Client: The target is an Idiomarinaceae toxin-antitoxin system antitoxin component of the TIGR02293 family.

Target sequence: MQPKDIWAELGLPNEDSRLREQIANGLPIKVLNHVASSMEMTQKSIIEALHIPPTTFLRRKKGGRLTTEESDKLYSLIEVLARSTDLFDGDRKAAVEWMTKKVPGLGHMRPIDMLDSHTNTEAVLDIITRLEYGVYS

Starting minibinder: MDFQKVIEKVVKRNKKYLKKGEKEAKKIMLAVLKRAEKRKGPLTGKEAERIVKKIMIDLYFLKESDIQ

Here is the predicted structure of the unmutated complex.
Amino acid sequence: MQPKDIWAELGLPNEDSRLREQIANGLPIKVLNHVASSMEMTQKSIIEALHIPPTTFLRRKKGGRLTTEESDKLYSLIEVLARSTDLFDGDRKAAVEWMTKKVPGLGHMRPIDMLDSHTNTEAVLDIITRLEYGVYS
Amino acid sequence: MDFQKVIEKVVKRNKKYLKKGEKEAKKIMLAVLKRAEKRKGPLTGKEAERIVKKIMIDLYFLKESDIQ
């Protein structure tokens, strides 16, 4: 399993400057569709996690792109998915199960529900880092 | 090695700290132990136990002195 190649799987550049530029310009709707497919979740579930109202999403589909803010949230979801997949040694299904269940270490919130702010997203990424670090203590 | 046995042993000794999310904590412990074995090679029982304790500390915000 290729845990660090999820960006390529989703049709996104691996290079940080190019990725940041695409986020600033707005990620294409197809990226959201690929994320949904990769997680075996519906578009509805993904936009709920990103706090995008359905009527807003219909407008985005017509325009073909998300806003910068929406793209940043989708990026956070992808980053958490990539990091959790690596934590579970490439097991995407186990990673998605972890992301969609209330878990210890995060105040019994679902990681997927913590993508609404920088602070919450950082808490998710931080707990993954600490779990990875436990191997070396 | 039987990682489940190590996990159950450490969790039982420290049960009072795992009031919520014990099932999910055990899944994380197993995943991390398997990942460690793949990256570092076979683990001793003592190494596996240390890793499980560290995970418990991280998930439940414990002090090392709290863990049995």

Consultant: Every structure and outcome here is a computed prediction, with no binding measurements behind it.

Client: In the binder's second helix, A31 rests on target F88, and K40 touches target V135 and hydrogen-bonds to its backbone. Does A31E with K40L help or hurt?

Consultant: It hurts predicted binding badly, leaving no reliable bound arrangement. Glutamate probably sits poorly against an aromatic ring, and leucine's side chain cannot hydrogen-bond, but either substitution could be responsible.

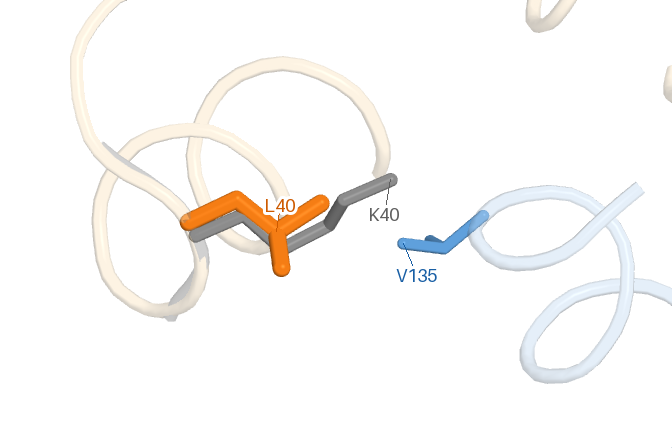
K40L near target V135, with the mutant laid onto the earlier pose; close-ups show old side chains in gray, new ones in orange and target residues in blue. In every panel, a dashed line is a polar contact in that particular model; a bond that most other predictions lack is treated as absent in the text.

Client: Binder I55, in the third helix, lies against target L131. Does I55R undermine what the running best does well?

Consultant: Yes, severely, in the prediction. R55 still touches L131 and hydrogen-bonds to its backbone, but binder A36 and K40 lose interactions with target V135. A charge at this hydrophobic spot likely disturbs the surrounding fit.

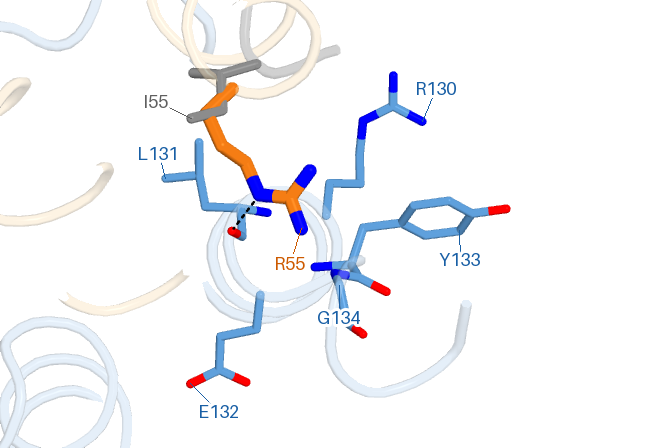
I55R beside target residues R130 through G134.

Client: Binder I28, in the second helix, nestles against target W98 and L131, while K40 holds target V135. Would I regret ordering I28L with K40W?

Consultant: Probably; expected binding gets far worse, and no convincing complex emerges. Leucine's different branching may fit poorly, or tryptophan may be too bulky to replace lysine.

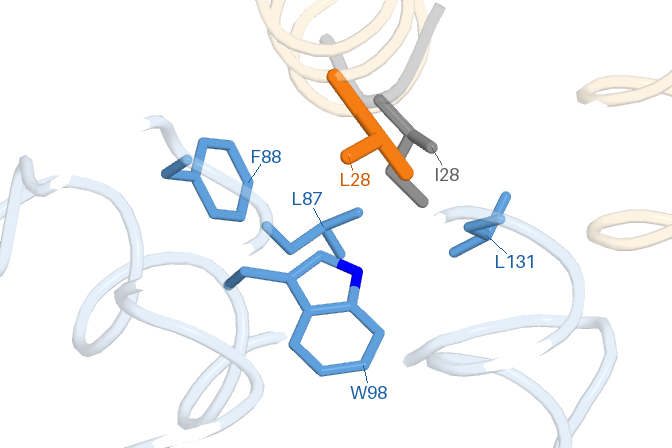
I28L among target L87, F88, W98 and L131.

Client: Binder G21, in a loop, grazes target P104 and H108, and I57, in the third helix, has no steady partner. Does the G21S and I57M mutant lose affinity?

Consultant: Yes, much of its predicted affinity is lost. Neither new residue engages the target steadily, while binder K20 leaves target H108 and binder L59 leaves target P104. The cause may be indirect, perhaps a changed loop shape.

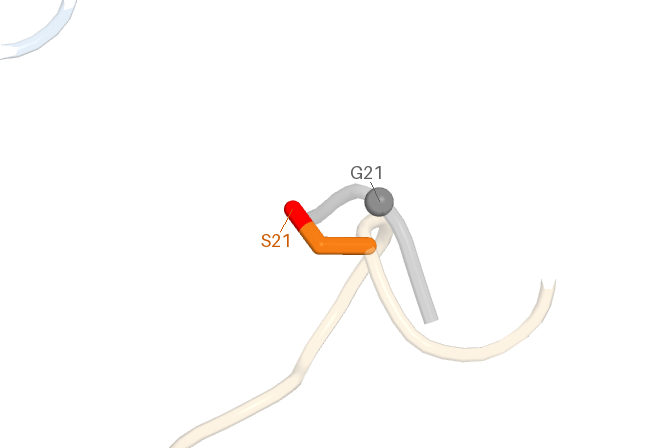
G21S, with the old binder laid onto the new pose and no target residue close enough to draw.

Client: Binder R35, in the second helix, salt-bridges to target D86, bonds to its backbone and touches L87 and E132. Binder R50, in the third, skims target V135 and S137. Is R35A with R50M stronger than the running best?

Consultant: No, it is computed to be far weaker, with no dependable placement. Alanine cannot replace arginine's polar interactions, a plausible cause, though R50M may contribute.

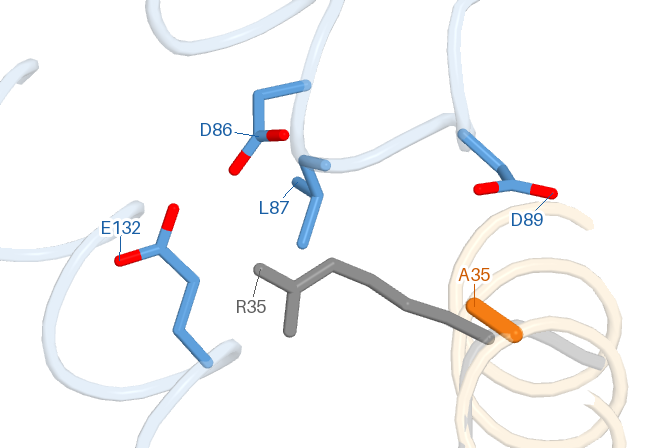
R35A laid onto the earlier pose, near target D86, L87, D89 and E132.

Client: Binder E24, in the second helix, touches target K101. Binder L59, in the third, sits against target P104, I127 and L131, and bonds backbone to backbone with G105. Say whether E24D with L59K hurts or helps.

Consultant: It hurts greatly in the model, and the binder finds no clear position. Lysine probably brings charge into a hydrophobic patch, although the shorter aspartate could also matter.

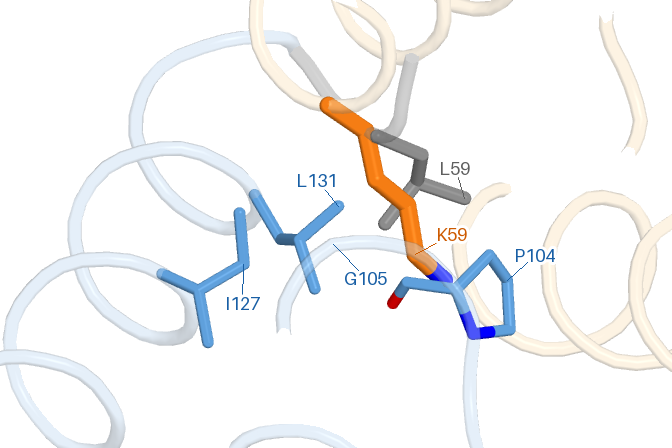
L59K laid onto the earlier pose, near target P104, G105, I127 and L131.

Client: Binder A36, in the second helix, meets target V135, which binder R50 only brushes. Does A36T with R50M help or hurt?

Consultant: It sharply hurts predicted binding, and the docking becomes uncertain. Branched threonine might crowd V135, but R50M is never seen alone, so the cause stays open.

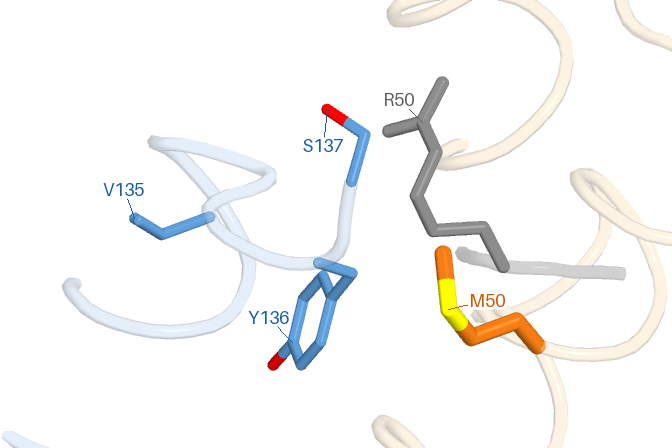
R50M near target V135, Y136 and S137.

Client: Binder I51, in the third helix, also leans on target V135, and G21 lies at the fringe of target P104 and H108. Does G21T with I51S undermine the running best?

Consultant: Yes, modelled binding is worse, and the binder sits differently. T21 has no lasting contact, and S51 only grazes target G134 and Y136. Small, polar serine may give up useful hydrophobic packing, though the loop changes too. The starting design remains the running best.

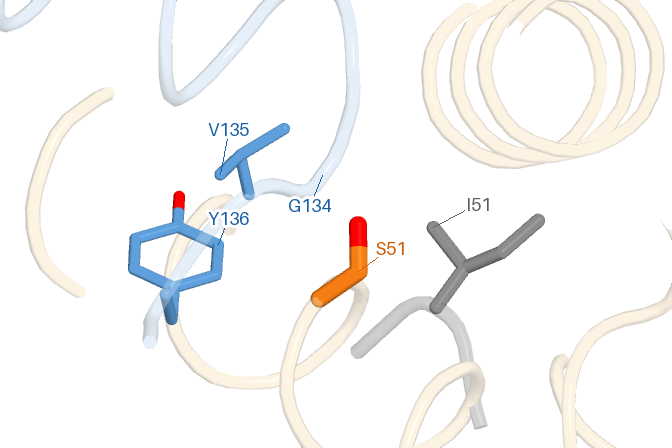
I51S beside target G134, V135 and Y136.

Client: Binder K38, in the second helix, touches and salt-bridges to target D89, and binder F61, in a loop, rests on target G105. Would I regret ordering K38R with F61N?

Consultant: No, predicted binding improves, and both substitutions carry forward. R38 keeps the salt bridge, while N61 just brushes target P104 and G105. Elsewhere, binder E24 settles against target E97 and W98, and binder R35 loses its bridge to D86. Arginine may pair better with the carboxylate, or polar asparagine may suit the interface's edge.

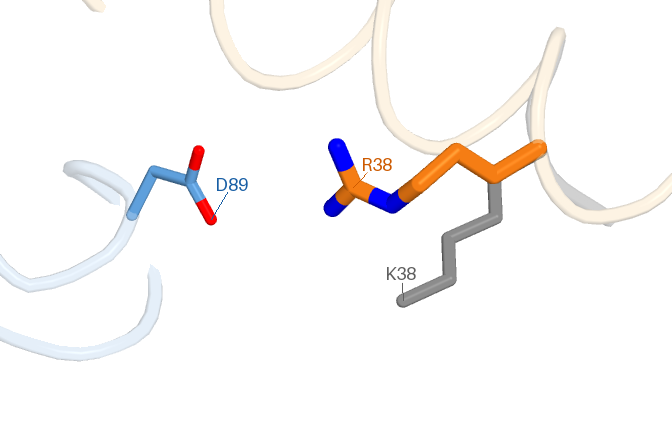
K38R near target D89, with the old binder laid onto the new pose.

Client: Binder K20, in a loop, now sits near the like charge of target K102, and R39, in the second helix, lies on target Y133 and Y136. Does the K20E and R39E mutant lose affinity?

Consultant: No, it gains predicted affinity and becomes the running best. E20 hydrogen-bonds to target H108, and E39 to target Y136. These bonds and relief of the repulsion could explain the gain, though neither substitution can be credited alone.

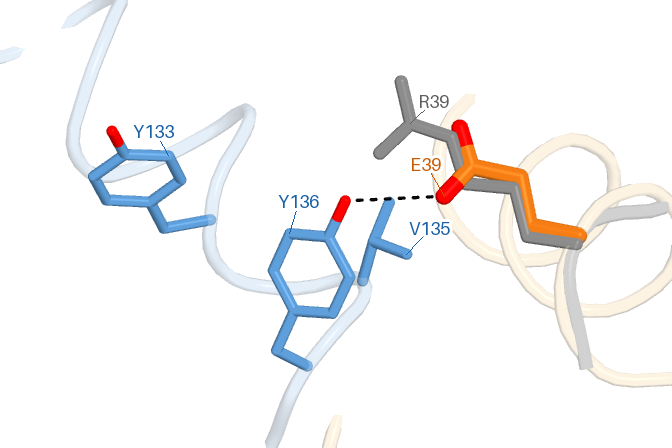
R39E beside target Y133, V135 and Y136.

Client: Binder I28 now fits against target L87, F88 and W98, and A36 against target V135. Does I28Y with A36W undermine that design?

Consultant: Yes, computed binding falls steeply, with no trustworthy complex to inspect. Both substitutions add large rings where smaller side chains already reach the target, so crowding seems likely.

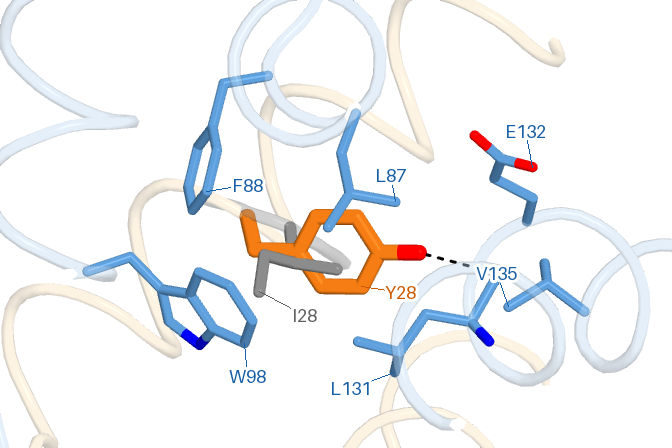
I28Y among target L87, F88, W98, L131, E132 and V135.

Client: Binder E20 bonds to target H108, while binder R35 bonds to the backbone of target D86 and touches V135. Is E20Q with R35Y stronger than the running best?

Consultant: No, it is predicted to be weaker. Q20 rests on target P104 and Y35 stays against V135, but those hydrogen bonds vanish. Packing alone apparently does not make up for them.

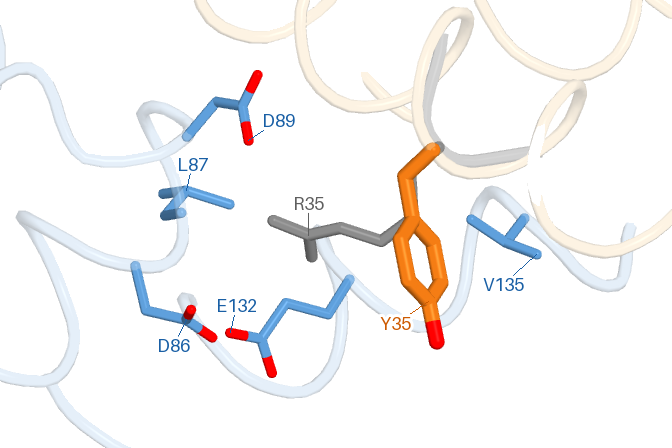
R35Y near target D86, L87, D89, E132 and V135.

Client: Binder K54, in the third helix, touches target S137. Does K54Q help or hurt?

Consultant: It helps modelled binding and joins the running best. Q54 itself has no steady target contact, but binder R35 regains its salt bridge to target D86 and lies against D86 and D89. The benefit looks indirect; removing positive charge near target R130 is one possibility that the contacts do not establish.

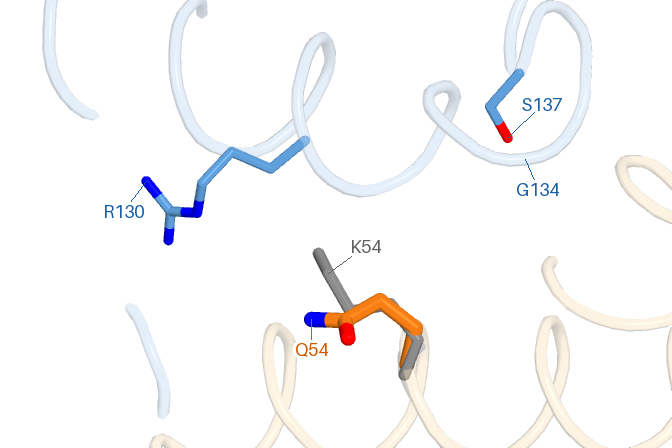
K54Q with target R130, G134 and S137.

Client: Binder R38 pairs with target D89, and binder E39 lies against target Y136. Does R38H with E39I undermine what works there?

Consultant: Yes, the prediction is far worse and gives no settled binding mode. Shorter, mostly neutral histidine would probably lose the salt bridge, and isoleucine offers the tyrosine's hydroxyl no polar partner. Their effects cannot be separated.

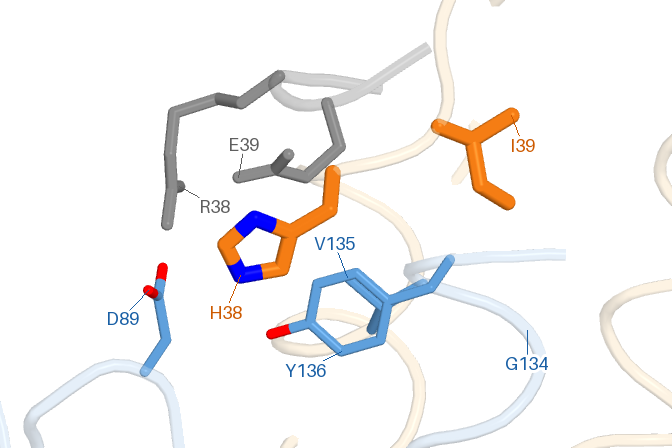
R38H and E39I laid onto the earlier pose, near target D89, G134, V135 and Y136.

Client: With binder E20 bonded to target H108, and binder I28 tucked against target L87, F88 and W98, would I regret ordering E20N with I28Y?

Consultant: Probably; expected binding drops heavily, and the binder's placement is unresolved. Both mutants carrying I28Y fare this way, suggesting that tyrosine is too large or polar here, though neither isolates it.

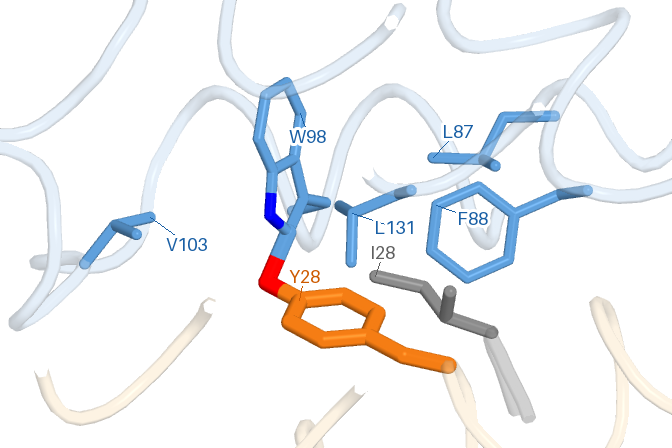
I28Y among target L87, F88, W98, V103 and L131.

Client: Binder R35 now salt-bridges to target D86 and E132, hydrogen-bonds to Y136 and the D86 backbone, and touches D89 and V135. Does the R35K mutant lose affinity?

Consultant: No, predicted affinity is about preserved, and the running best keeps arginine. K35 retains the salt bridges and backbone bond but drops the bond to Y136. A long, positive side chain appears to be the main requirement.

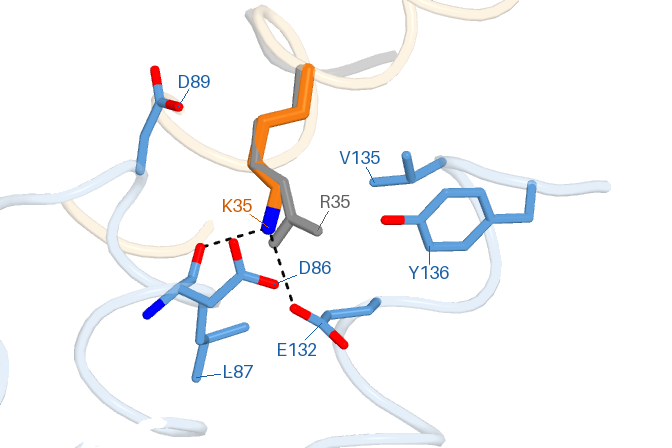
R35K near target D86, L87, D89, E132, V135 and Y136.

Client: Binder E39 touches target Y136, while binder L59 meets target L131 and the G105 backbone. Is E39H with L59I stronger than the running best?

Consultant: No, far weaker by computation. Neither new residue holds a steady target contact, and binder E20 loses its bond to target H108. Isoleucine branches close to the backbone and may spoil the fit despite being hydrophobic, but E39H could share the blame.

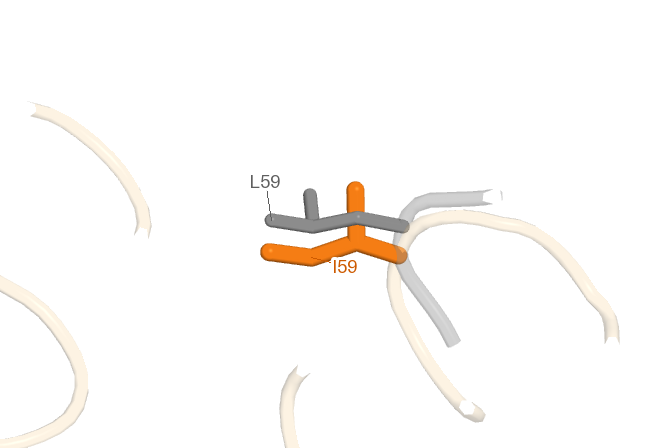
L59I, with the old binder laid onto the new pose and no target residue within drawing range.

Client: Take binder L59 alone, with those same contacts to target L131 and G105. Say whether L59Q hurts or helps.

Consultant: It hurts predicted binding severely. Q59 keeps the backbone bond and adds a hydrogen bond to target W98, but no longer rests on L131, and binder R35 loses its salt bridge to target D86. A new polar bond seems a poor trade for leucine's hydrophobic fit.

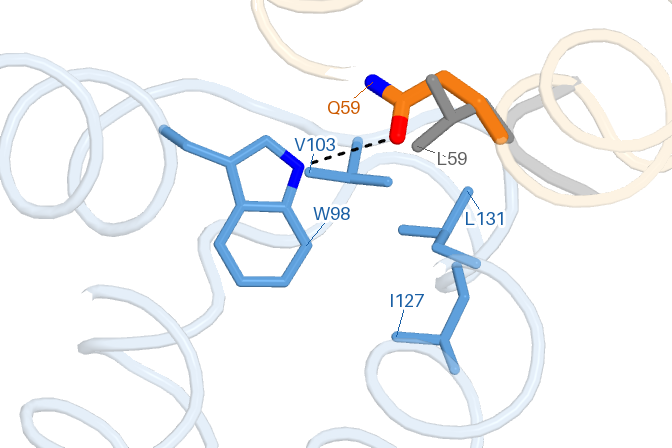
L59Q among target W98, V103, I127 and L131.

Client: Binder D58, in the third helix, salt-bridges to target R130. Does D58E help or hurt?

Consultant: Neither; modelled binding is about level, so D58 stays. E58 keeps the bridge and also lies against target R130 and L131, suggesting that the charge pairing tolerates either length.

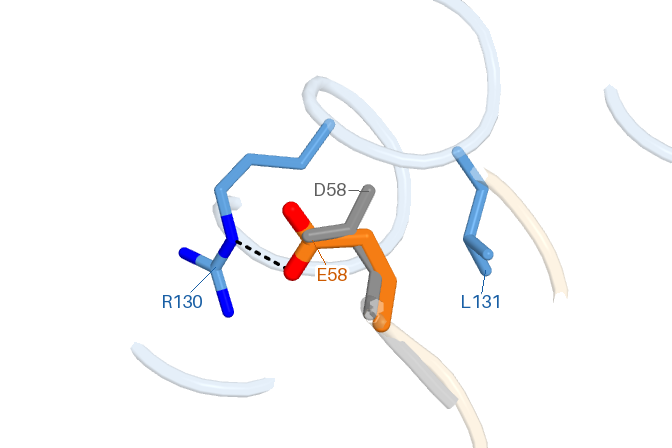
D58E beside target R130 and L131.

Client: Which design is best overall?

Consultant: The one carrying K20E, K38R, R39E, K54Q and F61N. It is predicted to bind far better than the start, with a confidently modelled interface.

Final sequence: MDFQKVIEKVVKRNKKYLKEGEKEAKKIMLAVLKRAEREKGPLTGKEAERIVKQIMIDLYNLKESDIQ

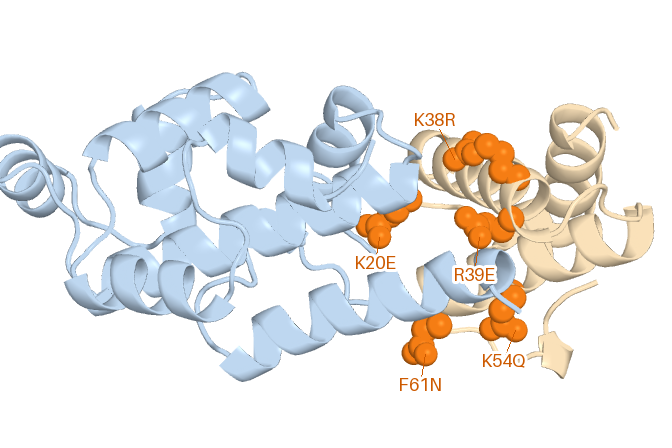
The whole final complex, with the target pale blue, the binder pale orange and side chains that differ from the start as orange spheres.

Client: What does this target want from a binder?

Consultant: The predictions favor a closely fitted hydrophobic center: binder I28 against target L87, F88 and W98, and binder I55 and L59 against target L131, with the L59 backbone bonded to target G105. The best design also keeps small residues at binder positions 21, 31 and 36, plus K40 and I51 near target G134, although the evidence for these, as for I28, comes only from paired substitutions.

Around that center, they favor complementary charges: arginine or lysine at binder position 35 for target D86 and E132, arginine at 38 for target D89, and either acidic residue at 58 for target R130. Glutamates at binder positions 20 and 39, facing target H108 and Y136, are favored together, as is asparagine at 61 alongside R38. Glutamine is preferred to lysine at 54.

They argue most directly against arginine at binder position 55 and glutamine at 59, and more tentatively against large rings at 28 and 36 or removing the positive charge at 35 or 38. Above all, avoid trading the central hydrophobic side chains for polar ones, even when that adds a hydrogen bond.